User: The target is an IS200/IS605 family transposase from Cyanophyceae.

Target sequence: MSTSIRYFAHTVSLIKIHIVFVTKYRHPVITGDIEEDIKDLIKGICEKNDCILEDAKADLGANDHIHLLIDLAPKVSISKLCNTLKTVTSREIRKRYAKELAPYYWKPVFWKRGFSAVSCGGASLSVLKQYIENQGYDD

Starting minibinder: MYRLRFKSAEEFEKFKEKVKKVVERNPDSEGAPEHLLLVLENMKPENIELFLGIEIIVDFGNEDDLDEADREILRLIKEVQ

Expert: All structures and binding effects discussed here are computed, not measured.

User: Is this binder improved by L38V+I57L+D70Q? Its L38 rests on target V20 and H65, I57 packs and pairs backbones with target A117, and D70 forms a salt bridge with target R113.

Expert: It appears not; predicted binding worsens greatly. V38 and L57 keep the old contacts, but Q70 only grazes R113, and binder E30 lets go of target Y25. The lost charge pair may matter, though no swap is isolated. The starting design remains the template, the best so far.

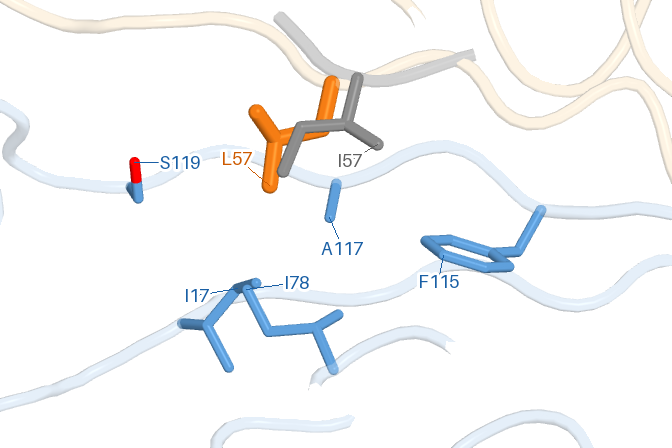
I57L near target I78, F115 and A117, with the old side chain gray, the new one orange and target residues blue. Here and below, any dashes link polar atoms that lie close in one sampled model; a bond that most other predictions lack is treated as absent in the text.

User: Should I expect K44P to boost binding? Binder K44 is in a loop, with no steady target contact.

Expert: No, expect about the same binding. P44 makes no lasting contact either, so the loop seems to tolerate a rigid proline without profiting from it. The template keeps K44.

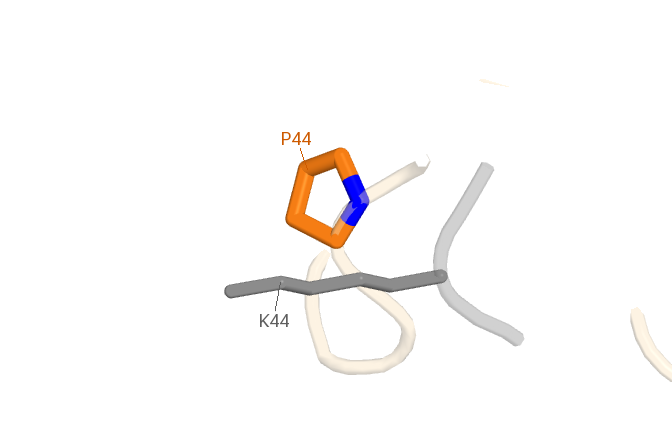
K44P, with no target residue near enough to draw.

User: Binder E30, in a loop, lies against target Y25 and hydrogen-bonds to its backbone. True or false: E30Y makes binding weaker.

Expert: True, it is predicted to become much weaker, and the swap is dropped. Y30 still lies against Y25, but the hydrogen bond goes, as do those from binder H35 to the backbone of target F115 and S116. The glutamate probably secures a polar network that ring packing cannot replace.

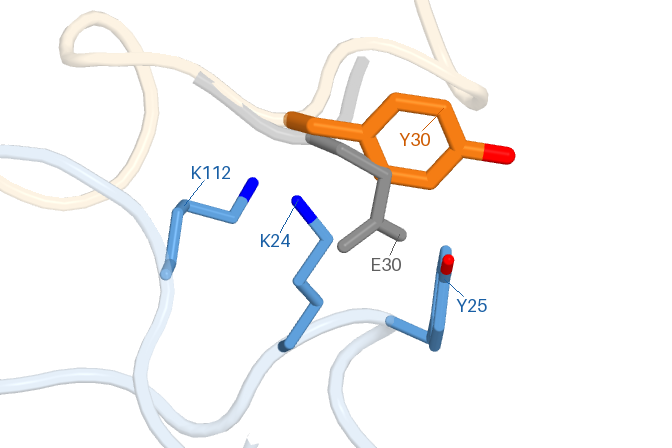
E30Y beside target K24, Y25 and K112.

User: True or false: I57Q would outperform the template. Here I57, the binder strand residue that packs and pairs with target A117, changes alone.

Expert: False, it is predicted to fall far behind, so I57 stays. Q57 preserves the backbone pairing but stops packing on A117, and binder V39 and M43 lose contact with target A117 and V118, respectively. The site likely prefers a hydrophobic side chain to a polar amide.

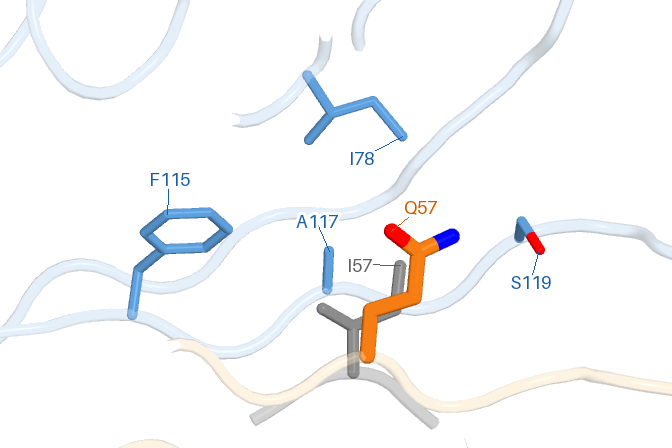
I57Q among target I78, F115, A117 and S119.

User: Is L66W predicted to be an improvement on the template? L66, in a binder loop, only brushes target R113.

Expert: Yes, an improvement, and it becomes the template. W66 also just brushes R113, so its own contacts don't explain the gain. Binder D67, however, gains a salt bridge to R113, suggesting that tryptophan helps position the loop.

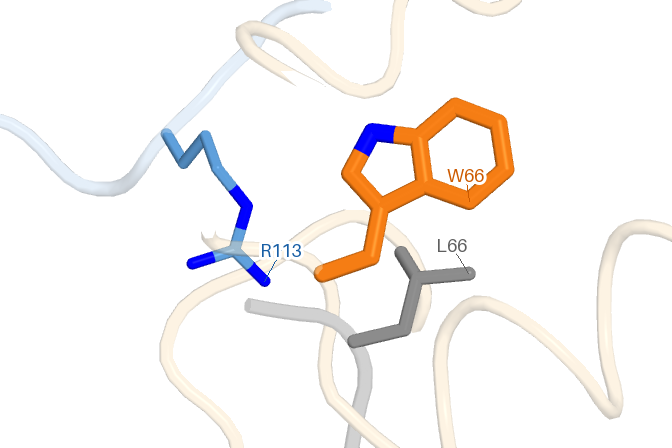
L66W near target R113.

User: Is H35N+M43I+K44P an upgrade or a downgrade? Binder H35, in the second helix, packs along target G114 to S116 and hydrogen-bonds to S116 and the backbone of R113, F115 and S116. M43 now touches target Y131, while K44 skims N134 and Q135.

Expert: A large predicted downgrade, leaving the template as it is. N35 retains only the bond to R113 and packing on F115. I43 meets target V118, and P44 meets Y131. The thinned network at 35 is a plausible cause, but the swaps come together.

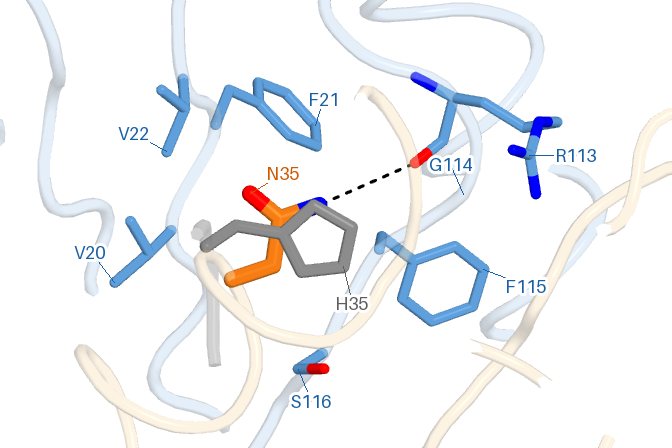
H35N near target V22 and R113 to S116.

User: Is the binder improved by E34D? Its helical E34 forms salt bridges with target R26 and K112.

Expert: It appears not; predicted binding hardly changes. D34 makes both bridges, so the negative charge seems to count for more than side-chain length. The template keeps E34.

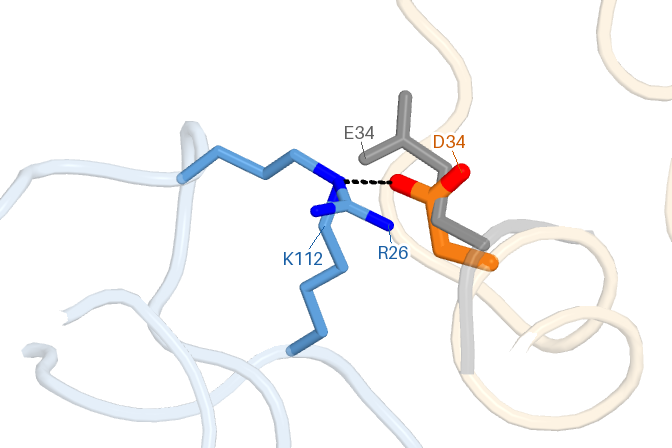
E34D with target R26 and K112.

User: Should I expect a boost from E30W+I57H+W66Q? Binder E30 now engages target K24, Y25, K112 and R113, I57 sits on target A117, and W66 grazes R113.

Expert: No, expect a steep decline, and none is kept. The binder shifts: W30 lands on target V20, H65 and H67, H57 adds contact with target I78, and Q66 has no steady partner. Binder E34 loses its bridge to target R26. Losing the acidic anchor at 30 could contribute, as with E30Y.

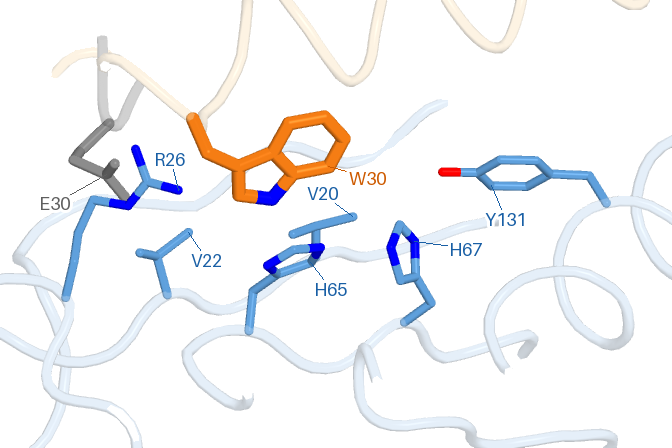
E30W near target V20, H65 and H67, with the old binder laid onto the new pose.

User: True or false: E34D+L38I+F60M weakens binding. In the binder, E34 bridges to target R26 and K112, L38 covers target V20 and H65, and the F60 backbone hydrogen-bonds to target R113.

Expert: False, predicted binding strengthens, and all three enter the template. D34 and I38 keep the same partners, while M60 only skims target R113 and G114. Since E34D alone is neutral, the gain probably involves L38I or F60M, but the contacts don't reveal how.

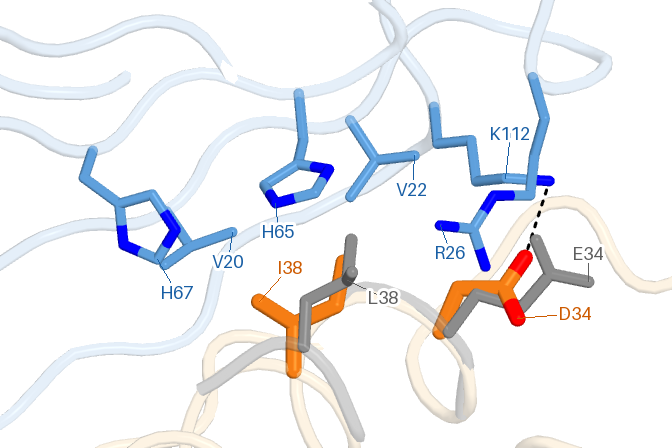
L38I and E34D near target V20, R26, H65 and K112.

User: True or false: L36Q+I56L+N62R would beat the template. The backbone of binder L36 bonds to target S116, I56 lightly touches target A117 and V118, and N62 grazes target R113.

Expert: False, it is expected to do far worse and is set aside. Q36 and L56 keep those contacts, R62 has no stable partner, and binder D67 loses its bridge to R113. A new positive charge near that arginine might be unfavorable, or the other swaps might disturb the binder's own packing.

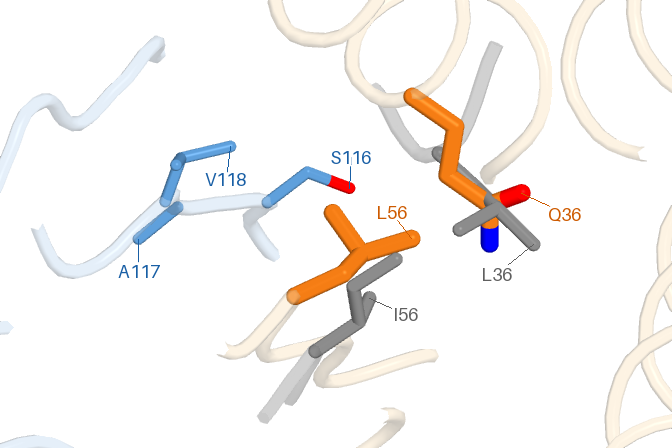
L36Q and I56L by target S116, A117 and V118.

User: Would N42Q+E55L+I57R be an improvement? Binder N42 lies against target Y131 and Q135, while E55 and I57 pair backbones with target S119 and A117.

Expert: No, a big predicted step backward, so the template stands. The complex cannot be placed with confidence, leaving the new contacts unknown. Arginine at 57 is a suspect, given the I57Q result, but the blame cannot be assigned.

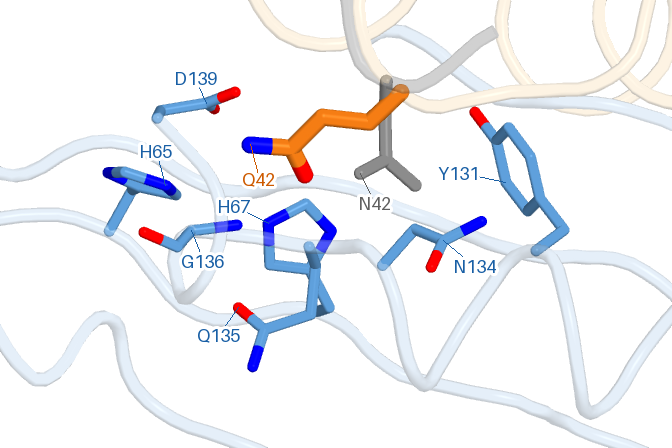
N42Q near target Y131 and Q135, with the variant laid onto the earlier design's pose.

User: Is D34E+I54V+E55R an upgrade or a downgrade? Binder D34 bridges to target R26 and K112, I54 rests on target V118 and C120, and E55 pairs with target S119.

Expert: Neither; it is predicted to be a sideways move and is not adopted. E34 bridges only to R26, V54 makes just glancing contact, and R55 keeps the pairing, presumably because that needs only backbone. New contacts from binder K44 and N47 to the target helix bearing Y131 may offset the losses.

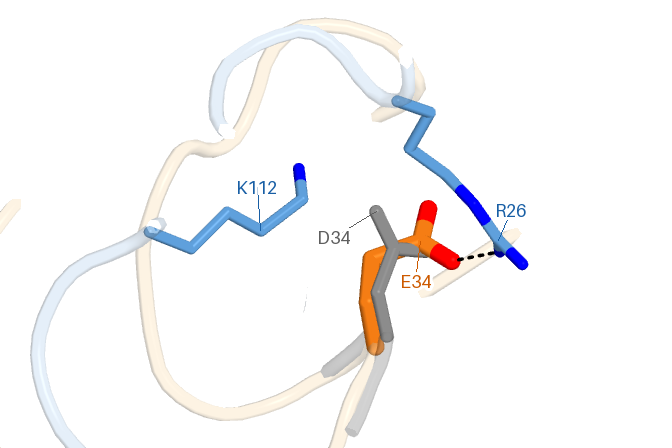
D34E with target R26 and K112.

User: Is the binder improved by H35N alone? Its H35 still packs and hydrogen-bonds along target R113 to S116.

Expert: It appears not; predicted binding drops sharply, so H35 stays. N35 touches F115 and S116 but trades the histidine's hydrogen bonds for one to the backbone of target V22. Binder E30 also loses its bridges to target K24 and K112. The smaller amide apparently cannot match the ring's reach and bonding geometry.

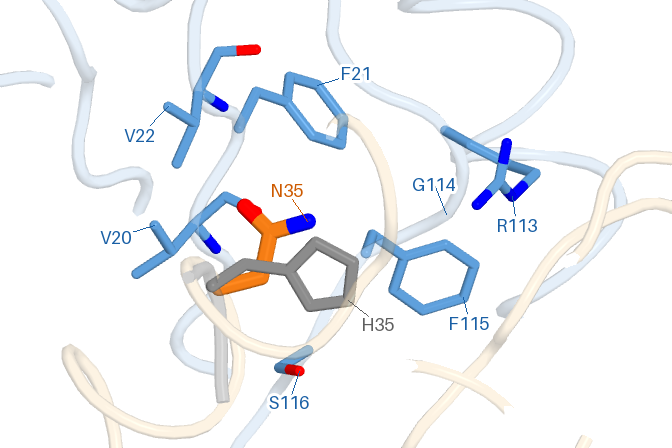
H35N among target V22, R113, F115 and S116.

User: Should I expect M1F to boost binding? The binder's M1 only grazes target S79 and F115.

Expert: No, expect a decline, and the template keeps M1. F1 grazes S79 alone. A stiff ring may fit less well than flexible methionine, though such light contacts explain little.

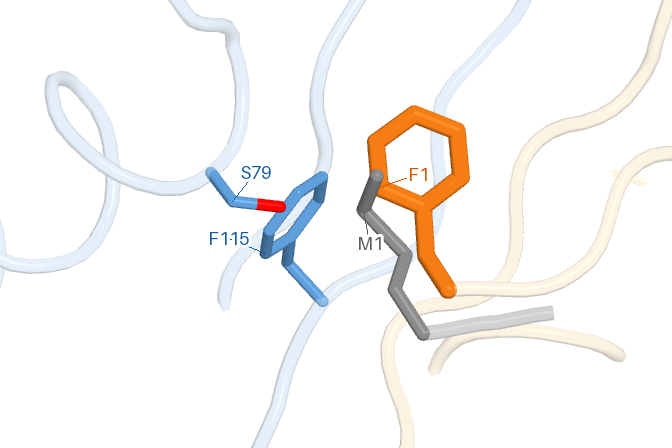
M1F near target S79 and F115.

User: True or false: G31Y+V39Q+F51V makes a weaker binder. Its G31 skims target K112 and R113, V39 packs on target V20 and S116 and bonds to Y131 through its backbone, and F51 leans on Y131.

Expert: True, much weaker by prediction, and it is discarded. Y31 packs on R113 and Q39 hydrogen-bonds to target H18 and S116, but V51 loses steady contact, and binder E30 gives up bonds to target Y25, K112 and R113. The new bonds seem not to repay a disturbed loop and lost hydrophobic packing, though the swaps cannot be separated.

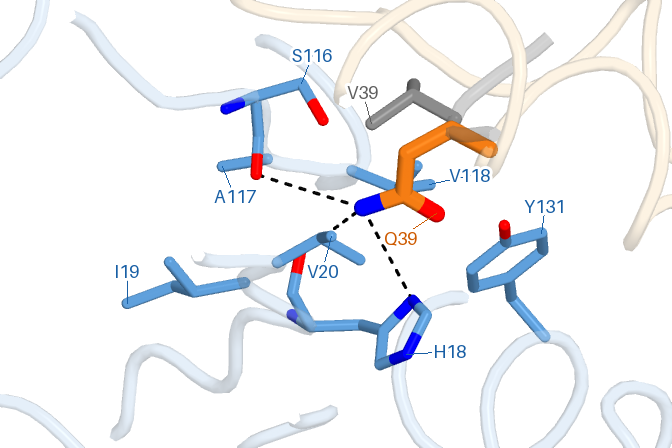
V39Q among target H18, V20, S116 and V118.

User: True or false: D67Y would outperform the template. D67, in a binder loop, makes a salt bridge with target R113.

Expert: False, it is predicted to underperform badly, so D67 remains. Y67 hardly reaches R113, and binder E30 loses its backbone bond to that residue. The aspartate's charge likely holds the arginine in place, which a neutral ring cannot do as well.

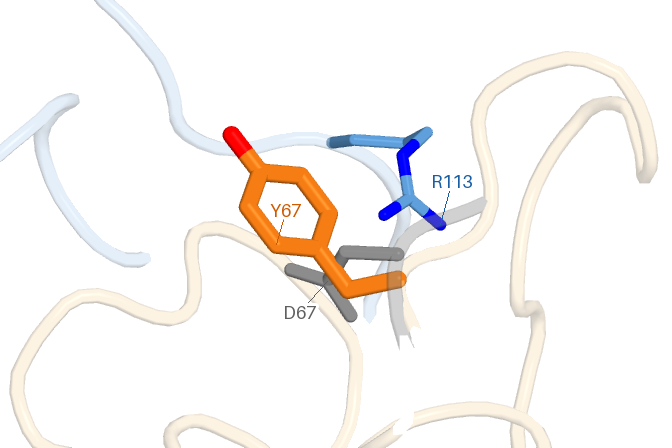
D67Y beside target R113.

User: Is N42S+K44P+I54E predicted to improve on the template? Binder N42 touches target Y131 and Q135, K44 touches target N134, and I54 covers target V118 and C120.

Expert: Yes, an improvement, and this is the new template. S42 hydrogen-bonds to target H18 while still touching Y131, P44 rests on target V127, and E54 hydrogen-bonds to target S119 and S124. Binder N47 and L50 also settle against target V127 and A123. Serine hydroxyls suit a carboxylate, so the new bonds may help, but no single swap can be credited.

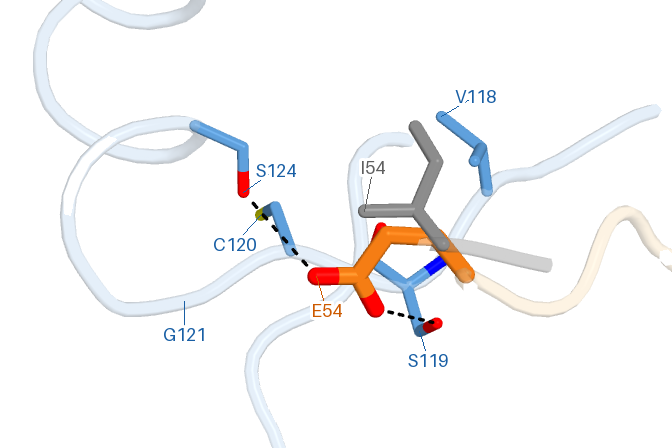
I54E near target S119, C120 and S124.

User: Is M1W an upgrade or a downgrade? Binder M1 now packs on target I78 and S79.

Expert: A predicted downgrade, so M1 is retained. W1 packs only on I78, displacing binder I57 from it perhaps, since that contact vanishes, as does the one between binder M43 and target V118. As with M1F, a bulky ring seems to fit poorly.

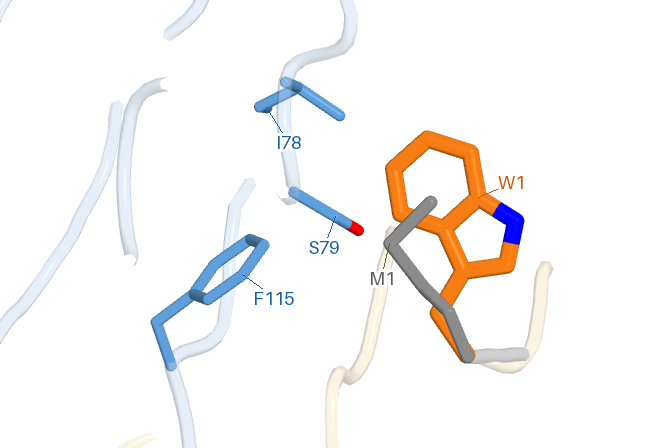
M1W near target I78, S79 and F115.

User: Is the binder improved by E55S? Its E55 hydrogen-bonds to target S119 through the backbone.

Expert: It appears not; predicted binding stays about level, and the template keeps E55. S55 makes the same bonds. Along with the design containing E55R, this suggests that the side chain matters little here.

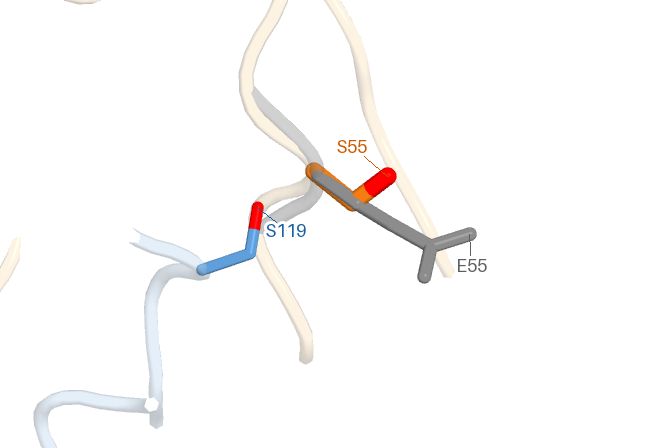
E55S beside target S119.

User: Which design is best overall, and what does this target want?

Expert: The best carries E34D+L38I+N42S+K44P+I54E+F60M+L66W. It is predicted to bind far better than the start, with a confidently modelled interface.

Final sequence: MYRLRFKSAEEFEKFKEKVKKVVERNPDSEGAPDHLLIVLESMPPENIELFLGEEIIVDMGNEDDWDEADREILRLIKEVQ

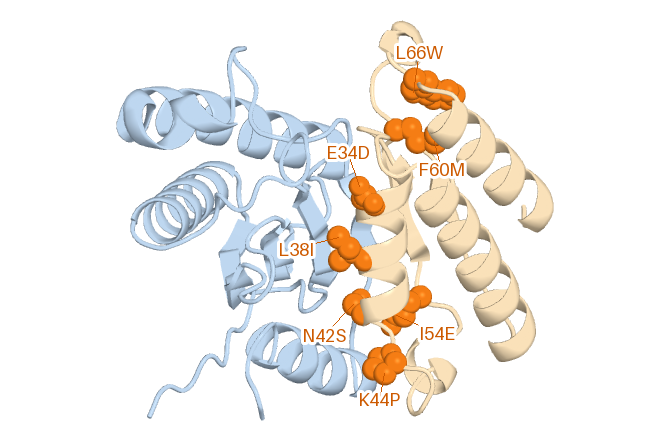
The final complex, with the target pale blue, the binder pale orange and side chains that differ from the start as orange spheres.

The predictions favor a binder strand whose residues 55, 57 and 59 pair with target S119, A117 and F115. Position 55 accepts different side chains, whereas every design replacing I57 fares much worse. Alongside, the binder's helix needs H35 to hydrogen-bond along target R113 to S116, and the best design places hydrophobic I38 and V39 over target V20.

The target's basic patch of K24, R26, K112 and R113 favors acidic partners: glutamate at binder position 30, either acid at 34, and aspartate at 67, with D70 also bridging to R113. Tryptophan at 66 helps, probably indirectly. At the other end, S42, P44 and E54 are favored as a set, meeting target H18, V127, and S119 and S124, respectively.

The predictions argue against aromatic rings at binder positions 1, 30 and 67, a polar side chain at 57, and asparagine in place of H35.